Engineer: The target is an NYN domain-containing protein from Ignavibacteriaceae: MLKYIIDGNNLIGKISKLSSHPQKQLQQSRELLSFKLDNIFANKRTTVYVYFDGFEGLPIKTQKVKIIYSQKVSADEAIKKQISIEKNPRNLLVVSSDREIMNFAKACSAKTLTREEFYQDLLKSKKENEEEKRIAELQKKSDEFKKLFTSR

The starting minibinder is: NELEELLEKLDYVLDIVFPPGPDDEDEEFSEEDRRDMRSFLERVETRDLSGLSDKMKRMIELLYDMVEEILQ

Analyst: All structures and binding effects here are computed predictions, not measurements.

Engineer: Compared with the starting template, does the D23E+D26L mutant bind better?

Analyst: No, predicted binding is on a par, so the template stays. In the binder's loop, Glu23 gives up Asp23's salt bridge to target Arg115 and lies against target Gly13 and Lys14. Binder Leu26 gains a backbone hydrogen bond to that lysine, perhaps compensating.

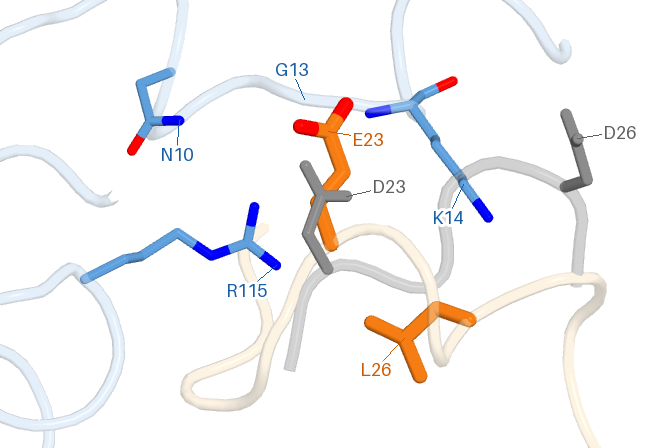
D23E+D26L near target Gly13, Lys14 and Arg115, with old side chains gray, new ones orange and target residues blue. In every panel, a dashed line is a polar contact in that particular model; the description keeps to bonds found in a majority of the models.

Engineer: Consider L3F+L52Q. Does it raise, lower or preserve binding?

Analyst: It preserves predicted binding and is not kept. Neither binder position 3, in helix 1, nor 52, in a loop, steadily touches the target before or after.

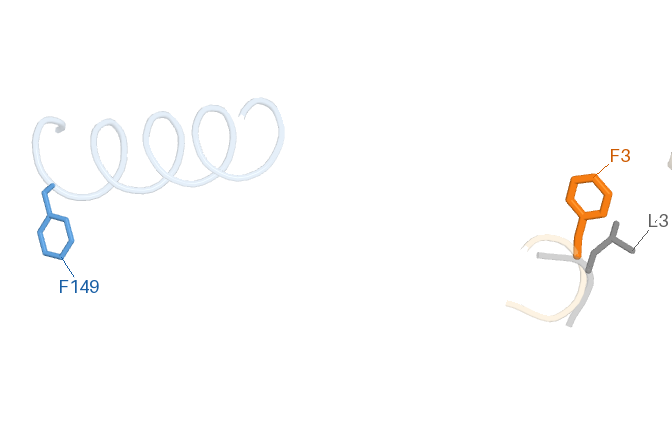
L3F with target Phe149.

Engineer: Is L7I+L52Y neutral for binding?

Analyst: Yes, it is predicted to be neutral, and the template stands. These helix 1 and loop positions have no lasting target contact with either set of side chains.

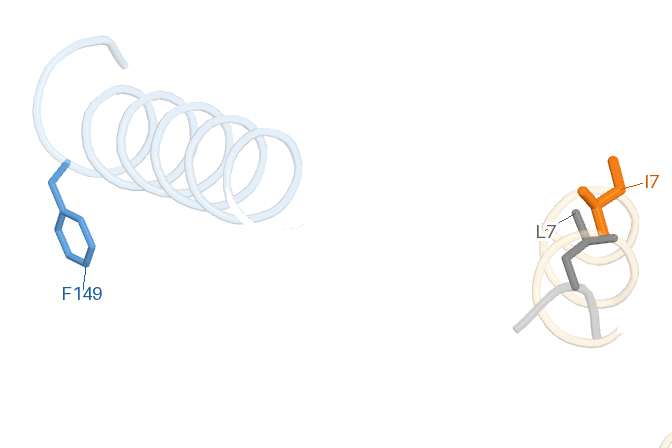
L7I with target Phe149.

Engineer: Does F18I+E25A improve binding?

Analyst: No, predicted binding is far worse, so both are dropped. Phe18, in binder helix 1, nestles among target Ile12, Ser29, Leu32 and Leu33. Isoleucine reaches target Ile15 and Lys36 but loses Ile12 and Ser29, and probably fills this largely hydrophobic site less well. Binder loop residue Ala25 only grazes target Lys14, though its effect is not isolated.

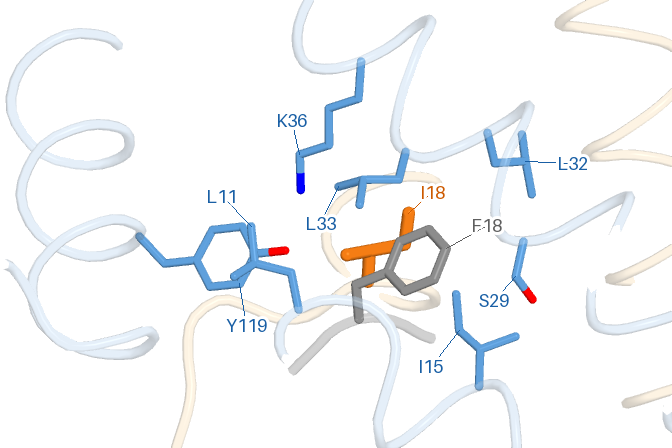
F18I with target Ile15, Ser29, Leu32, Leu33 and Lys36.

Engineer: So if I introduce D15E+F18I, does binding go down?

Analyst: Yes, predicted binding drops sharply, and the template stays. Binder Asp15, in helix 1, normally bonds with target Lys36 and Tyr119. The mutant cannot be placed reliably, so its contacts are unknown, but losing the Phe18 ring is again a suspect.

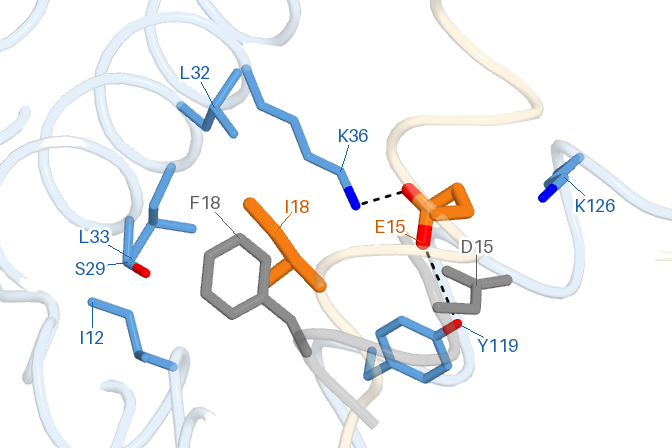
D15E+F18I with target Leu32, Leu33, Lys36 and Tyr119.

Engineer: Against the template, does D15T+D23E bind better?

Analyst: Yes, predicted binding improves, making this the new template. Binder Thr15 loses the aspartate's contacts and makes no steady ones. Binder Glu23 this time keeps the salt bridge to target Arg115 while touching Gly13 and hydrogen bonding to the Lys14 backbone. Its extra reach may help anchor the loop, but D23E was also in a neutral mutant, so neither change earns sole credit.

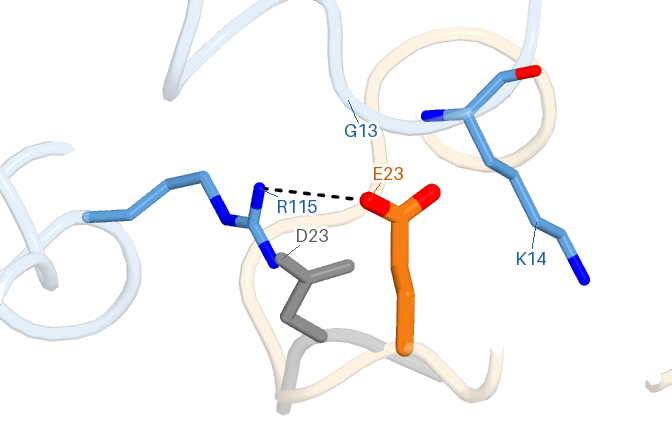
D23E with target Gly13, Lys14 and Arg115.

Engineer: Does G21S+K55Q raise, lower or preserve binding?

Analyst: It lowers predicted binding and is discarded. In the binder's loop, Ser21 loses glycine's backbone hydrogen bond to target Arg115. In helix 3, Gln55 trades lysine's salt bridge with target Asp38 for a hydrogen bond and loses target Asn39. Reduced loop flexibility or the missing charge could contribute.

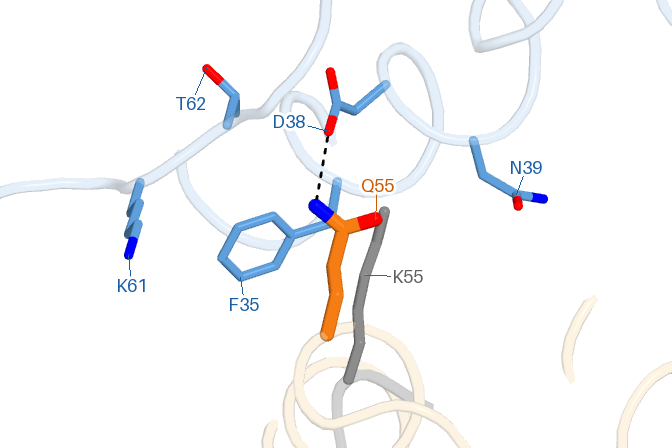
K55Q with target Phe35, Asp38 and Asn39.

Engineer: Is P19A+P20N neutral?

Analyst: No, it is predicted to be beneficial, and both changes join the template. At the end of binder helix 1, both prolines had backbone hydrogen bonds to target Arg115. Now Ala19 rests against target Tyr119, as Pro20 did, while Asn20 has no steady partner. Further back, binder Glu8, Asp11 and Tyr12 gain contacts with target Lys126, Lys36 and Leu123, respectively. Removing the rigid prolines may let the helix settle more closely, despite some lost loop contacts.

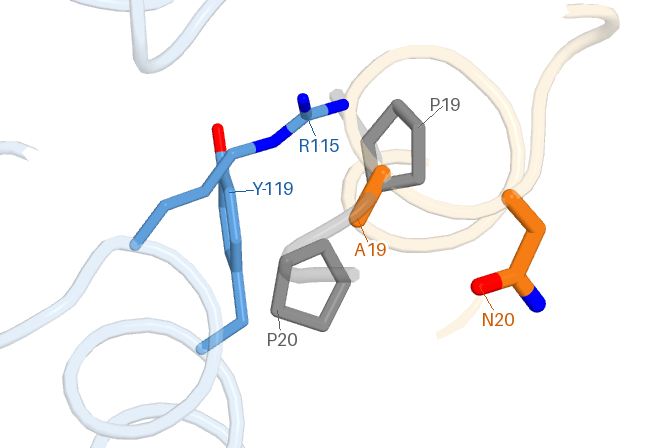
P19A+P20N near target Arg115 and Tyr119, with the old binder laid onto the new pose.

Engineer: Does K55Q+M66F improve binding?

Analyst: No, modelled binding worsens, so neither is kept. Binder Gln55 again lacks the salt bridge to target Asp38. Also in helix 3, Phe66 retains methionine's contacts with target Gln25, Gln28 and Ser29 and adds Ile15 and Leu32. However, binder Phe29 loses target Ile15, so the ring may be displacing a neighbor.

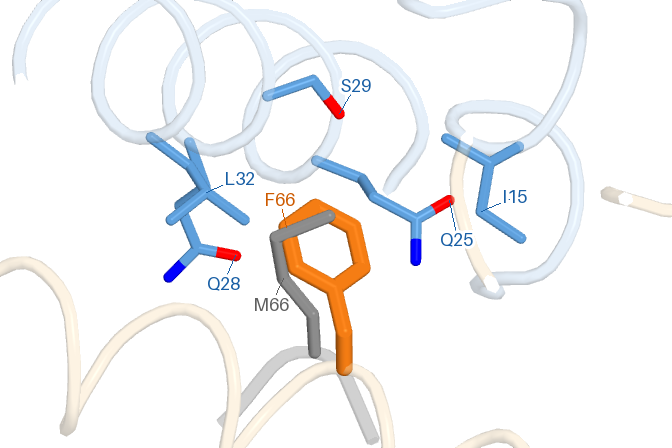
M66F with target Ile15, Gln25, Gln28, Ser29 and Leu32.

Engineer: If I introduce P22A+K55Q, does binding go down?

Analyst: Yes, predicted binding falls steeply, and the template stands. Binder loop residue 22 leaves target Leu18 for Arg115 and Tyr119, Gln55 holds only target Phe35, and the whole binder shifts. Pro22 may help hold the loop's shape, though the changes are not separated.

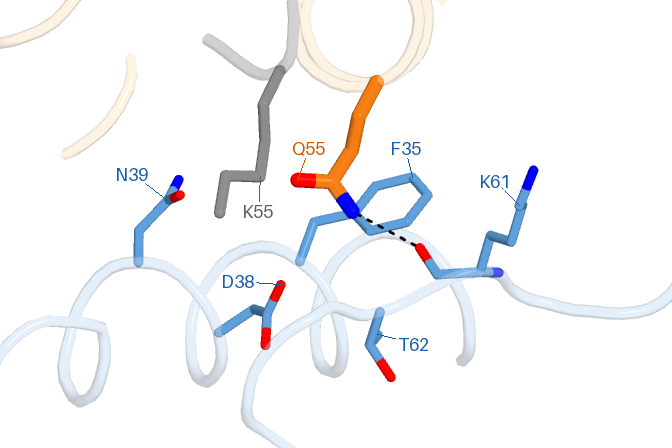
K55Q with target Phe35, Asp38 and Asn39.

Engineer: Compared with the template, does T15M+R58W bind better?

Analyst: No, predicted binding declines, so it is set aside. In this template binder Thr15 touches target Tyr119 and Leu123, as does methionine. Trp58, in binder helix 3, stays against target Phe35 but cannot replace arginine's salt bridge to target Glu31, a plausible cost.

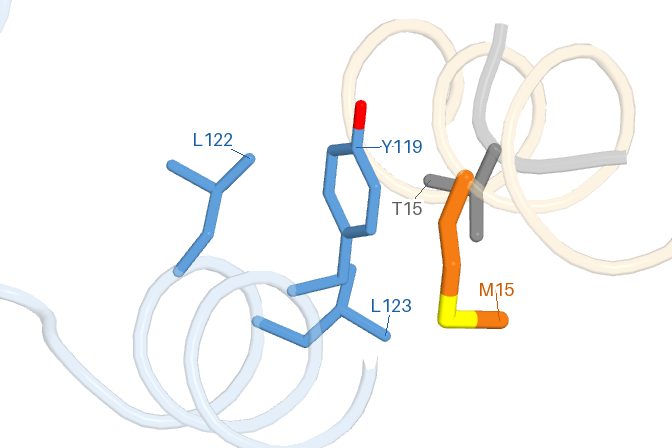
T15M with target Tyr119, Leu122 and Leu123.

Engineer: Consider R43M+K55R. What happens to binding?

Analyst: It is predicted to be preserved, and the template is unchanged. Binder position 43, in helix 2, has no steady target contact either way. Arg55 keeps the positive charge and the contacts with target Phe35 and Asp38; an added hydrogen bond to Asn39 brings no evident gain.

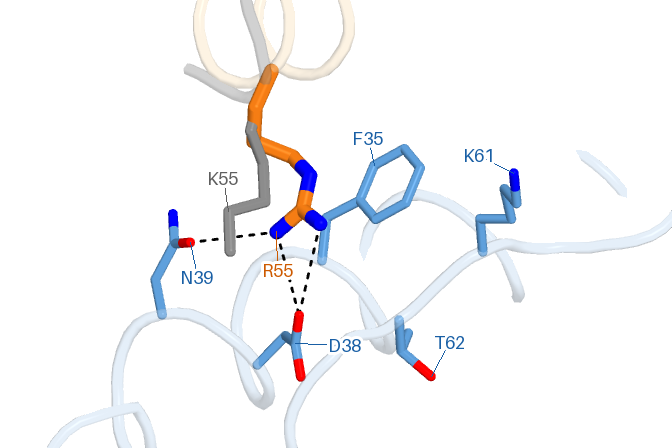
K55R with target Phe35, Asp38 and Asn39.

Engineer: Is L14K+L62I neutral?

Analyst: No, it is predicted to be highly detrimental and is dropped. Leu14, in binder helix 1, lies against target Leu32 and Lys36, so lysine there puts a positive charge beside both a hydrophobic residue and a like charge. In helix 3, Ile62 loses leucine's contact with target Phe35. Either could contribute to the binder's shift in position.

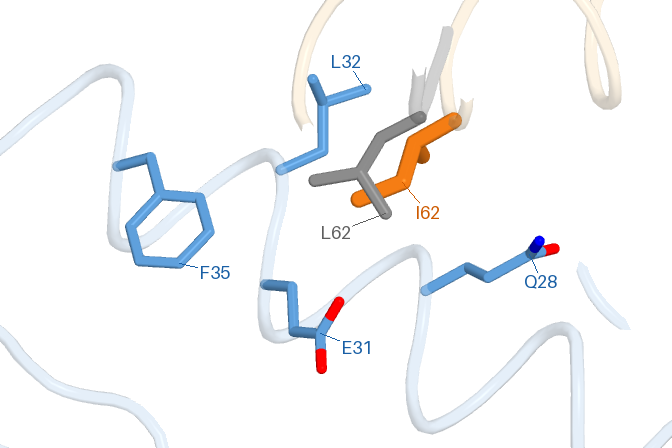
L62I with target Gln28, Glu31, Leu32 and Phe35.

Engineer: Does L63Y+M66T improve binding?

Analyst: No, computed binding is far worse, and the template stays. In binder helix 3, Tyr63 still meets target Leu32, while the shorter Thr66 leaves target Gln25, Gln28 and Ser29 for Ile15. The binder moves, and its Leu14 loses target Leu32 and Lys36. Extra bulk at 63 or reduced reach at 66 may spoil the fit.

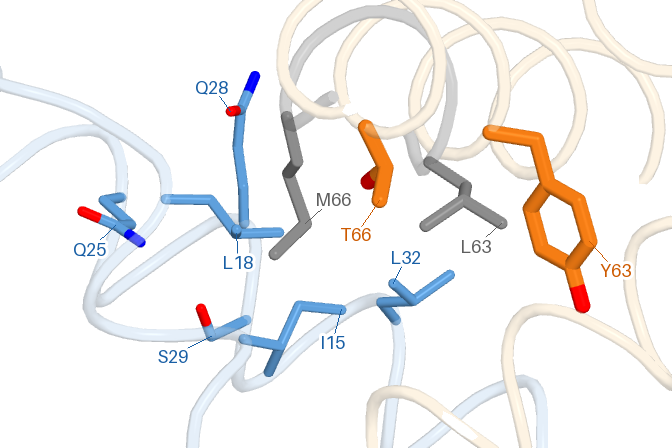
L63Y+M66T with target Ile15, Gln25, Gln28, Ser29 and Leu32.

Engineer: So with K55Q+E69K, does binding go down?

Analyst: No, predicted binding holds steady, though neither change is adopted. Binder Gln55 loses the salt bridge to target Asp38. Lys69, in binder helix 3, forfeits glutamate's hydrogen bonds to target Ser19, Ser20 and Gln25 and sits near target Lys24. The contacts do not explain this tolerance, which cautions against blaming K55Q alone for earlier losses.

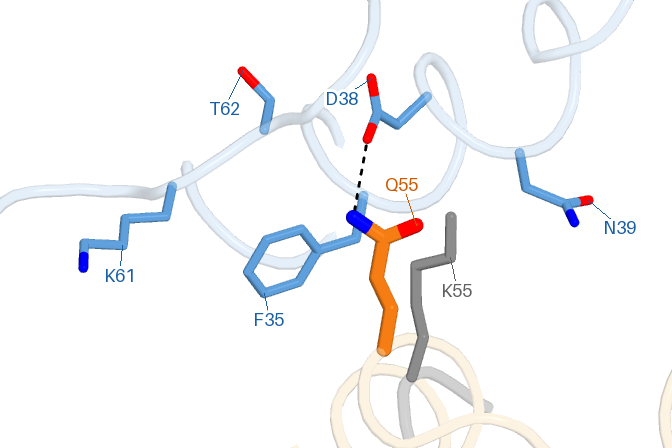
K55Q with target Phe35, Asp38 and Asn39.

Engineer: Does L63F+I70L bind better than the template?

Analyst: No, predicted binding declines greatly, so it is rejected. In binder helix 3, position 63 still touches target Leu32 and position 70 target Ile15. Yet binder Leu14 loses target Lys36, and binder Phe18 loses target Leu33 and Arg115. The altered shapes may disturb how helix 1 sits.

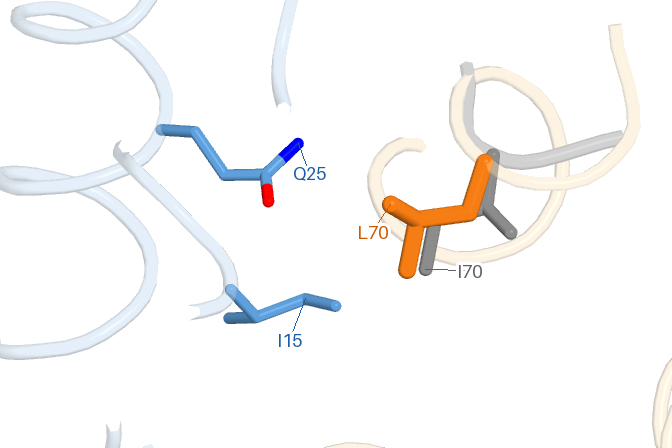
I70L with target Ile15 and Gln25.

Engineer: Does D11G+M66L raise, lower or preserve binding?

Analyst: It lowers predicted binding severely and is not kept. In binder helix 1, Gly11 loses aspartate's salt bridge to target Lys36 and contact with Leu122, and glycine may also weaken the helix. Binder Leu66 keeps target Gln25 but exchanges Gln28 and Ser29 for Ile15 and Leu32. Either change could be responsible.

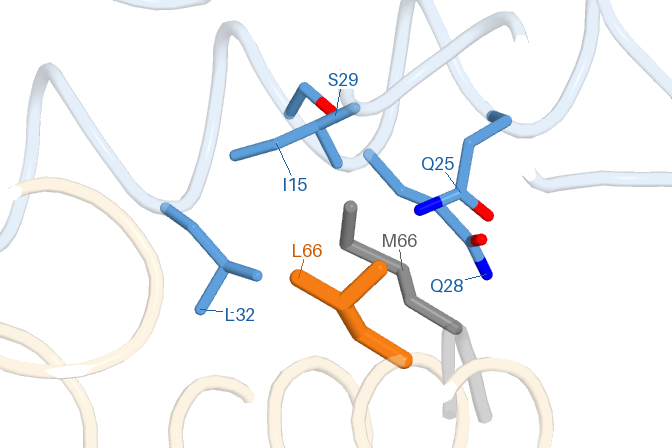
M66L with target Ile15, Gln25, Gln28, Ser29 and Leu32.

Engineer: Which design is best overall?

Analyst: The template carrying D15T+P19A+P20N+D23E, predicted to bind far better than the start, with a confidently modelled interface: NELEELLEKLDYVLTIVFANGPEDEDEEFSEEDRRDMRSFLERVETRDLSGLSDKMKRMIELLYDMVEEILQ

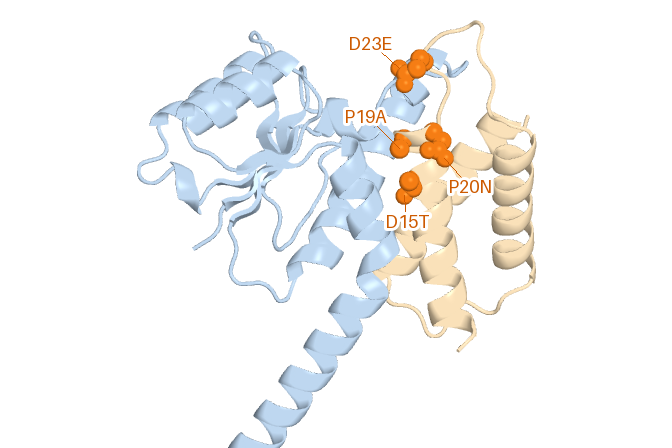
The final complex, with the target pale blue, the binder pale orange and side chains that differ from the start as orange spheres.

Engineer: What does this target want from a binder?

Analyst: The predictions favor a hydrophobic core around target Leu32 and Phe35, built from binder Leu14, aromatic Phe18, Met59, Leu62 and Leu63, with flexible Met66 alongside. Around it, they favor complementary charges: binder Asp11 for target Lys36, Arg58 for target Glu31 and, less decisively, lysine or arginine at 55 for target Asp38. They also favor binder Thr15 paired with Glu23, and Ala19 with Asn20 in place of prolines, while retaining Pro22.

Because changes come in pairs, individual blame is uncertain. Still, the predictions argue against binders with isoleucine at 18 or 62, lysine at 14, glycine at 11, aromatic rings at 63 or the tested replacements for Met66.